# Design review: a minibinder against a Bacteroidota LD-carboxypeptidase

The target, an LD-carboxypeptidase or possibly one domain of it: MQLPPYVKSGDLVSISAPTRWVDPEDIQNFVSFLEQEGLQTMTGSIFTRHHQFAGEDKDRLDDLQQMLDHPDIRAIFCARGGYGIIRLLSKIDLKGFAEHPKWVIGFSDITALHAFLQMRIGVASIHAAMPYTLRDVTDADDSAVSSLFGILKGELPTYTVPANPLNRKGKGSGILLGGNLSVLYSLTGTLFQFPTRGAILFLEDVDEYLYHIDRMMQNLKLAGMLENLAGLVVGGLTDMHDNEVPFGMDAAEIIRSAVEEFDFPVCFDFPAGHVEGNMAMVLGRQVSMEVNQDGSQLDYID

The starting binder, 69 residues long: GLDELYAAVRPYVDPSMADDLKEIFELFKVMDFSGQSKEETQAHIAFLLHNFFQEEQKPEIDRLIAKYI

Predicted structure:
Amino acid sequence: MQLPPYVKSGDLVSISAPTRWVDPEDIQNFVSFLEQEGLQTMTGSIFTRHHQFAGEDKDRLDDLQQMLDHPDIRAIFCARGGYGIIRLLSKIDLKGFAEHPKWVIGFSDITALHAFLQMRIGVASIHAAMPYTLRDVTDADDSAVSSLFGILKGELPTYTVPANPLNRKGKGSGILLGGNLSVLYSLTGTLFQFPTRGAILFLEDVDEYLYHIDRMMQNLKLAGMLENLAGLVVGGLTDMHDNEVPFGMDAAEIIRSAVEEFDFPVCFDFPAGHVEGNMAMVLGRQVSMEVNQDGSQLDYID
Amino acid sequence: GLDELYAAVRPYVDPSMADDLKEIFELFKVMDFSGQSKEETQAHIAFLLHNFFQEEQKPEIDRLIAKYI
């Protein structure tokens, strides 16, 4: 995949709201972080509301489209997740973005935008905490903040994860793909479904029933997305729900069981997703992973 | 080049995906591949094209990419 140019002091960046609405108060701490990095900030027409969305589909599309086309914007920070990206995908024109590639940054529902960019033109993007999720964060040394701005400057982290009893030992290397499990699941059978053969797949989720986690994992398996992985990296599995009659496994156990028949390394408790200190990651880069008795390590290798 | 590759792979694509295939090739024409090796460019194109074709067709698609890119 191609990498957008890294960001440097004085560069122009923008904030988009392609999903749920936000207020100016929700993003002001993040704008302060941008100023501390010496960046020039353009805020789009992002404070409109239409039900839960930051405007009607056309409003959100037009605002995002102008940023994708902009010759000088180096990074687009998606202000919030929720829902709405999949409604826009068929209408996004990538010609301006292809001429002026830039970082697209977010997580959760933004997983659909990452998949779209990677599957249409093969440009890397960043899984990261968003202005809304950072609205109460004022410390620039917070791992979600420092990892994001480090990556944007070309300072790639090494990820070291404590041992988890559910891990599967081994080594692998491949392209890092993935994001929110529910969003990835919703793209199955479309042209935006990831080609996961030989990849390291990252998954995280929030606010799901345990049987839904199992359904989604079985769907990925039936779609052939779990075959021939180089590895599986499991992030946050937070705010899960059970039925009146318990499912009988927690979310991590469900995922581990779904991949039991394969041999690739599996890492749990990766410090990314709907968790405090959500570490930033470059999706579309080559990575190596090792899982052993001491824990797991993930490194960029390209 | 890209025009030759498009003409060569287009007969294999399901009609329901033909417009999407065309759009991806228009994007390739505006992208800058000068910073990538020949092998990196071939891998980039293969990654994007494989979802348009059946598993048994992918070896021929890879051969055509190697021939024209």

The site centred on target residues Met119 to Gly122, flanked by Leu94, Lys95 and Glu99, by Met1 and Gln2, and by a loop carrying Leu191, Gln193 and Pro195. The binder covered it with helices 2 and 3 and the loop between them. All structures and changes in binding were computed, not measured.

## Helices 2 and 3 around target Ile121

Round 1 made the binder substitution Leu27→Ser, and predicted binding went down. From helix 2, leucine had rested against target Leu94, Lys95 and Ile121, whereas serine only grazed Ile121. A small polar side chain probably left this largely nonpolar patch uncovered.

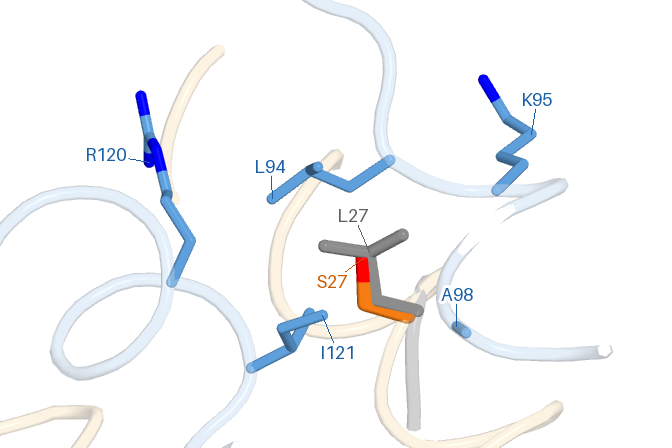
Leu27→Ser, with the old side chain in gray, the new one in orange, and target residues including Leu94, Lys95 and Ile121 in blue. Each close-up shows one of several predicted models, with close polar atoms joined by dashes; a bond that most other predictions lack is treated as absent in the text.

In round 2, pairing Leu27→Glu with His44→Asn sharply decreased the binder's computed affinity. His44, on helix 3, had lain against target Gln2 and Gly122 and hydrogen-bonded to the backbone of Ile121. The variant could not be placed reliably on the target, and this round could not separate the two substitutions.

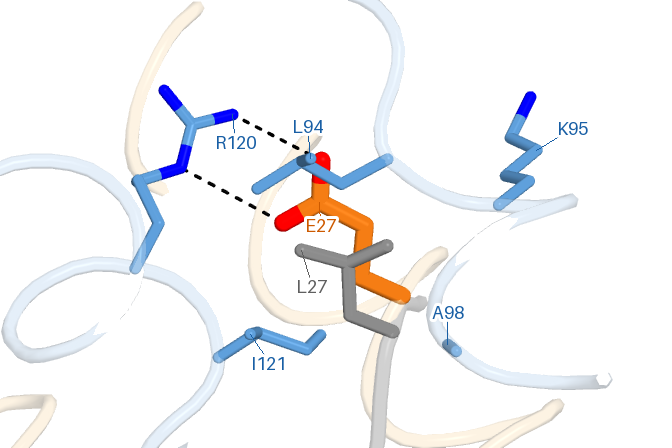
Leu27→Glu beside target Leu94, Lys95 and Ile121.

Round 3 combined His44→Tyr and Phe47→Tyr, giving a weaker predicted binder than the best design so far, which was still the start. Tyr44 kept the hydrogen bond to target Ile121. Phe47 had nestled among target Met1, Met119, Leu177 and Pro195, but Tyr47 met only Met1 and Ile175. The added hydroxyl may have suited that hydrophobic pocket poorly, although neither substitution was tested alone.

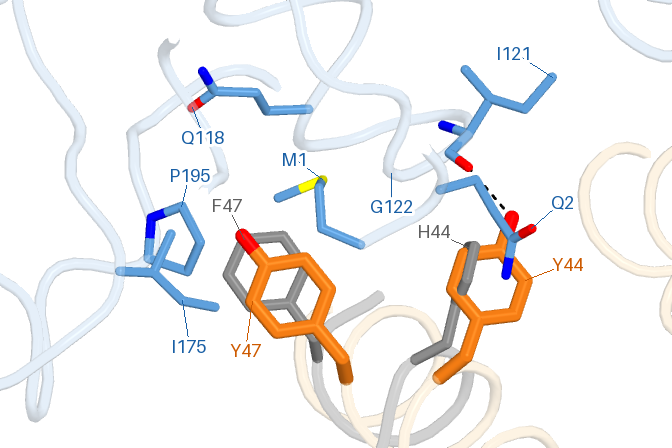
His44→Tyr and Phe47→Tyr among target Met1, Gln2, Ile121 and Ile175.

With Leu27→Glu alone in round 4, the binder's modelled hold loosened greatly. Again no dependable placement emerged. This substitution was therefore enough for a large loss without any change at His44, plausibly because it put a charge where leucine had covered target Leu94 and Ile121.

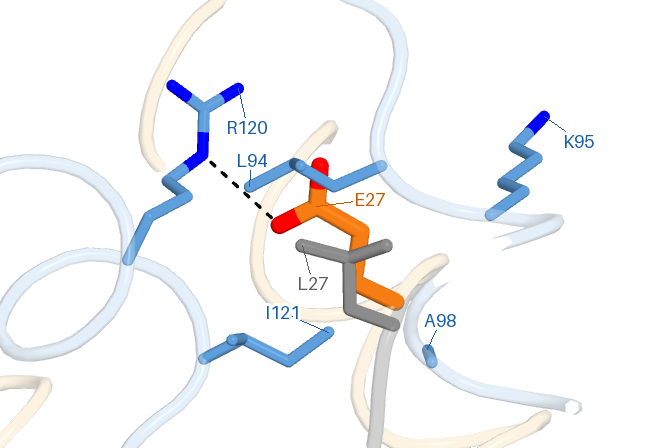
Leu27→Glu with target Leu94, Lys95, Arg120 and Ile121.

Round 5 looked at Phe47→Val, and the prediction was much reduced binding. Valine made no lasting contact with the target, and binder Asn51 and Phe52 lost their respective contacts with target Gln193 and Leu191. Valine was presumably too short to fill the space the ring had occupied.

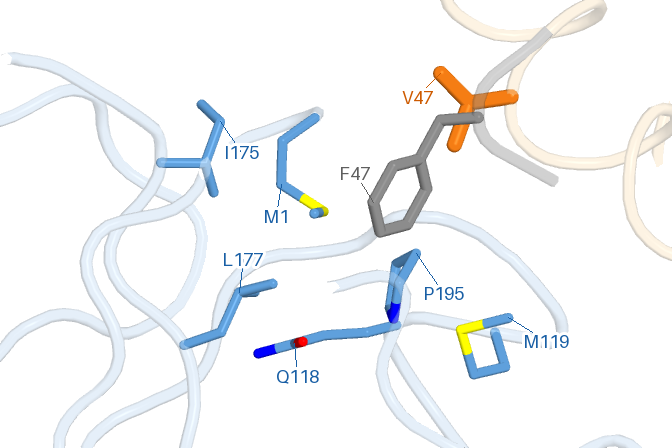
Phe47→Val facing target Met1, Met119, Leu177 and Pro195.

## The connecting loop and its flanking helices

Round 6 introduced Asp32→Gln and Gln36→Thr in the binder's loop, and predicted binding fell steeply. Both original residues had hydrogen-bonded to target Gln2, Asp32 through its backbone. Gln32 only brushed that residue, and Thr36 had no stable partner. Losing this polar attachment probably mattered, though the cost could not be assigned to either substitution.

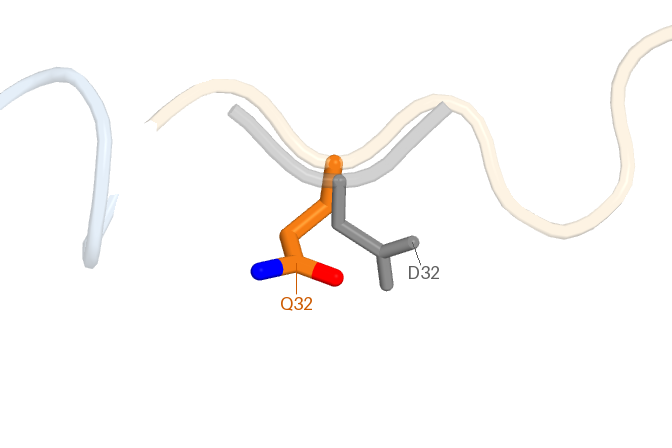
Asp32→Gln, with no target residue near enough to be drawn.

In round 7, Val30→Leu increased the binder's computed affinity. At the end of helix 2, valine had reached only target Glu99, while leucine lay against both Lys95 and Glu99. These charged residues have nonpolar stems, which the longer side chain probably covered more fully. Leu30 was carried forward.

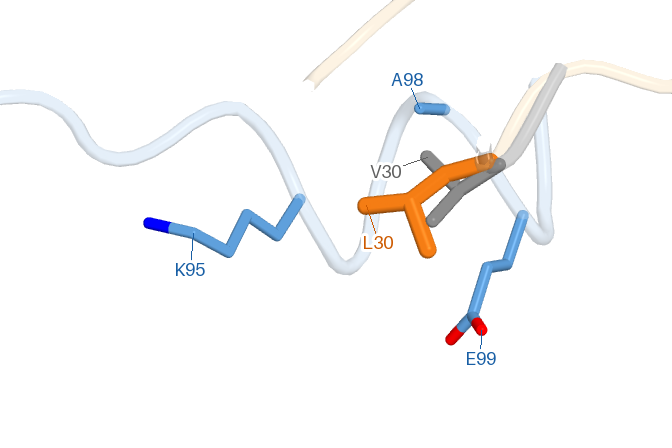
Val30→Leu beside target Lys95, Ala98 and Glu99.

Round 8 paired Leu30→Ala with His44→Asn, and the variant was predicted to bind far more weakly than the best design so far. Alanine merely skimmed target Lys95, Ala98 and Glu99. Asn44 exchanged histidine's contacts with target Gln2, Ile121 and Gly122 for a hydrogen bond to the backbone of Met1. Both smaller side chains gave up packing, so either could have contributed.

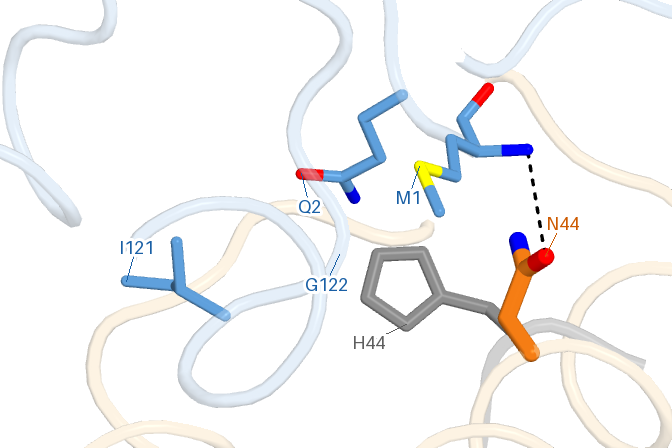
His44→Asn near target Met1, Gln2, Ile121 and Gly122.

With Leu27→Glu and Glu55→Tyr in round 9, the modelled grip became much looser. Position 55, on helix 4, had no persistent target contact before or after. Glu27 formed a salt bridge with target Arg120 but sat near the like charge of target Asp93, and binder Asp20 lost its own bridge to Arg120. Given round 4, Glu27 was the likelier cause.

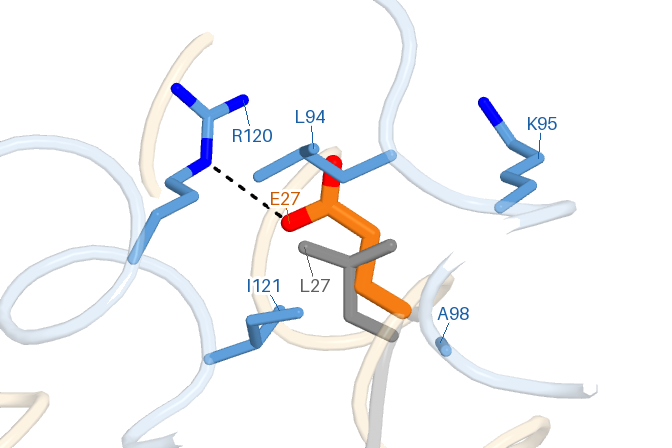
Leu27→Glu near target Leu94, Arg120 and Ile121.

Round 10 examined Asp32→Glu, which reduced predicted binding. The charge was unchanged, yet the backbone hydrogen bond to target Gln2 disappeared, as did the bond from binder Gln36 to the same residue. The short aspartate may have supported a loop shape that neither glutamate nor glutamine preserved.

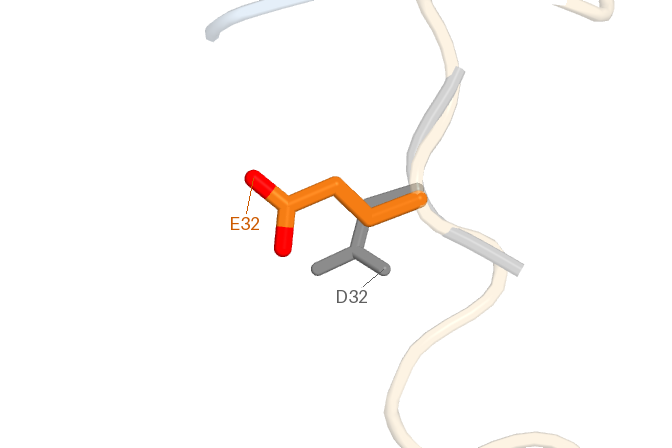
Asp32→Glu, with no target residue within drawing distance.

## The surface from target Arg120 to Leu191

Round 11 tried Phe52→Trp on helix 3, and computed binding went down. Both rings leaned on target Leu191, so that contact did not explain the loss. Elsewhere, binder Asp20 parted from Leu191 and binder Glu23 lost its salt bridge to target Arg120, suggesting that the larger ring disturbed the surrounding fit.

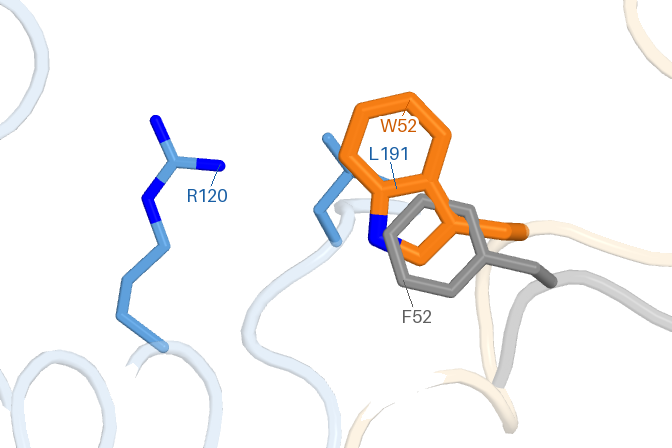
Phe52→Trp with target Arg120 and Leu191.

In round 12, Phe47→Ile together with Leu48→His greatly decreased the binder's predicted affinity. Leu48 had covered the target stretch from Met119 to Gly122. The variant's placement was too uncertain to show new contacts. Removing the ring at 47 and burying a polar group at 48 were both plausible costs.

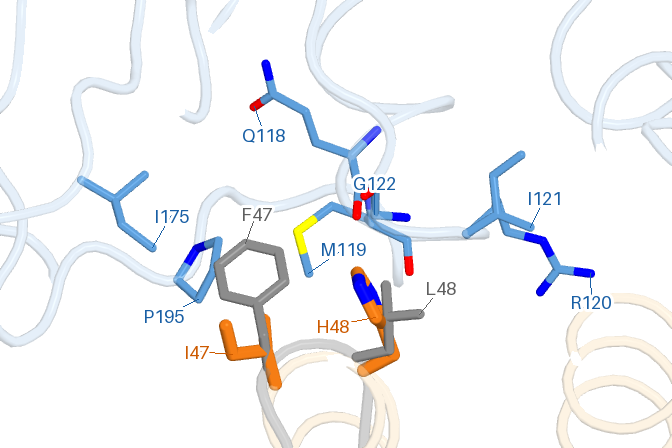
Phe47→Ile and Leu48→His among target Met119, Arg120, Ile121 and Pro195.

The Asp20→Gln variant of round 13 was expected to be a weaker binder than the best design so far. Glutamine stayed against target Leu191 but lost aspartate's salt bridge to target Arg120. No other contact changed, which pointed to the value of a negative charge at this helix 2 position.

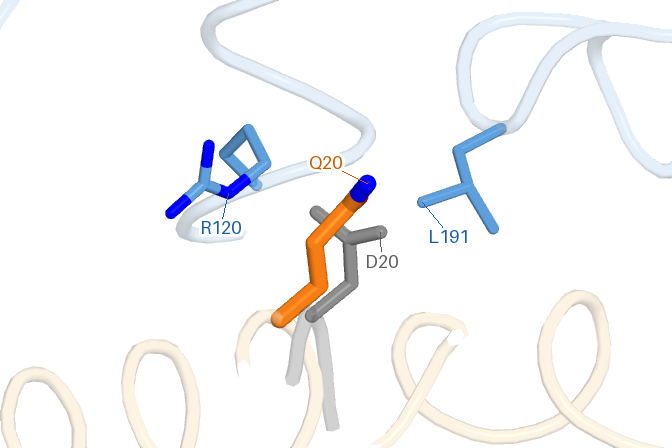
Asp20→Gln beside target Arg120 and Leu191.

With Ile24→Val in round 14, the binder's modelled hold tightened. In the best design so far, isoleucine had only grazed target Met119 and Arg120, and valine just brushed Arg120. Binder Leu27, however, gained contact with Arg120, so trimming its neighbour may have let helix 2 settle better. Val24 was kept alongside Leu30.

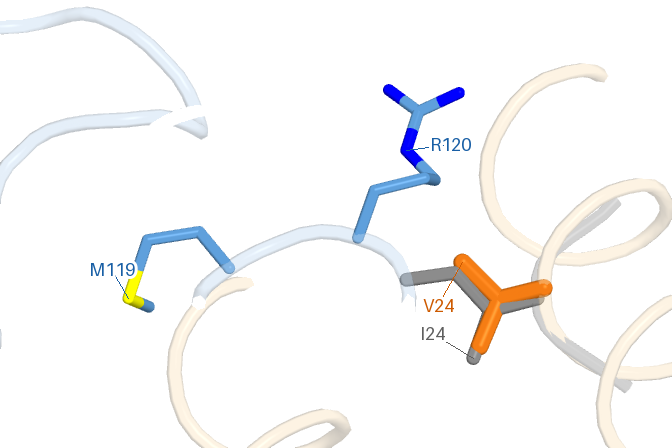
Ile24→Val near target Met119 and Arg120.

Round 15 tested Asn51→Tyr on helix 3, and the prediction was reduced binding. Asparagine had hydrogen-bonded to the backbone of target Leu191 and Gln193. Tyrosine instead rested on target Met119 and Leu191, while binder Met17 and Leu27 lost contacts. The ring's packing apparently did not make up for the amide's bonds.

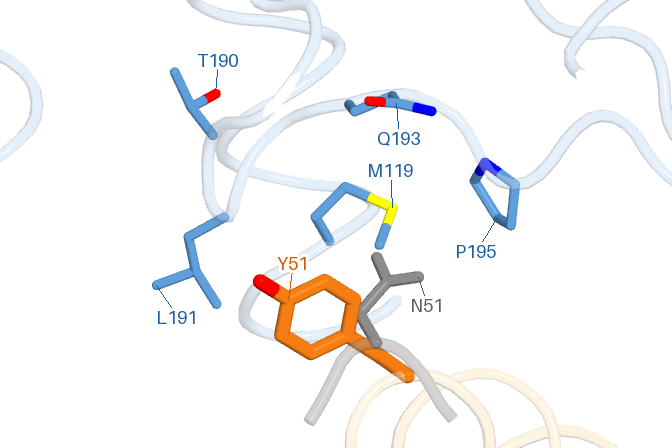
Asn51→Tyr with target Met119, Leu191 and Gln193.

Round 16 combined Met17→Leu and Leu48→Val, and predicted binding went up. On helix 2, Leu17 met target Leu191 as methionine had. Val48 kept target Arg120 and Ile121 but released Met119 and Gly122. Binder His44 gained a hydrogen bond to the Gly122 backbone, and binder Phe47 reached target Gln118. The smaller valine may have made room for these contacts, but neither substitution was isolated. Both were retained.

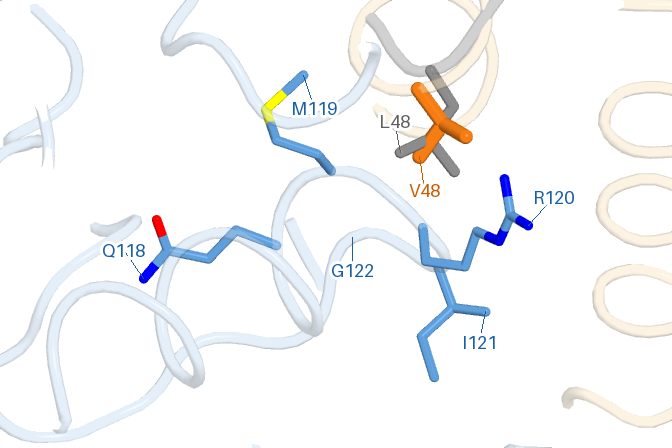
Leu48→Val against target residues Gln118 to Gly122.

## The interface as a whole

The best design overall carried Met17→Leu, Ile24→Val, Val30→Leu and Leu48→Val. It was predicted to bind far better than the start, and its interface was modelled with confidence.

Its sequence: GLDELYAAVRPYVDPSLADDLKEVFELFKLMDFSGQSKEETQAHIAFVLHNFFQEEQKPEIDRLIAKYI

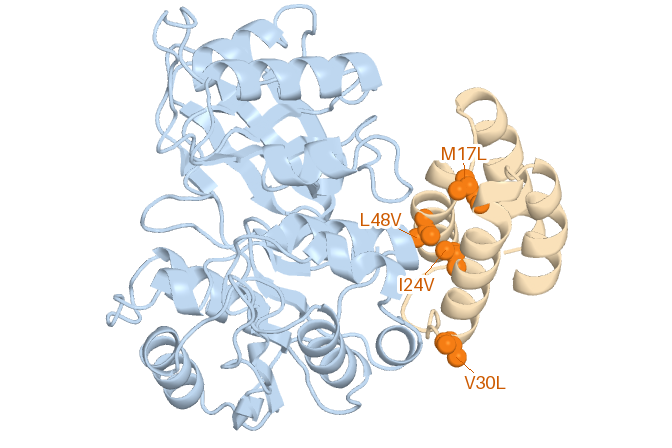
The whole final complex, with the target in pale blue, the binder in pale orange and the side chains that differ from the start as orange spheres.

The predictions favored a hydrophobic core built on binder Leu27, against target Leu94 and Ile121, and binder Phe47, in the pocket lined by target Met1, Met119, Leu177 and Pro195. Around it, the preferred size depended on position: leucine at 30 to span target Lys95 and Glu99, the smaller valine at 24, and phenylalanine at 52 against target Leu191. Binder Leu17 and Val48 were supported only as a pair.

The favored polar contacts were salt bridges from binder Asp20 and Glu23 to target Arg120, hydrogen bonds from binder His44 and Asn51 to the target backbone, and the attachment of binder Asp32 and Gln36 to target Gln2. Of these, Glu23 was never varied, and His44 and Gln36 changed only in combinations. The predictions argued against a small polar or acidic residue at binder position 27, a short branched one at 47, a longer one at 32, bulkier ones at 51 and 52, and loss of the negative charge at 20.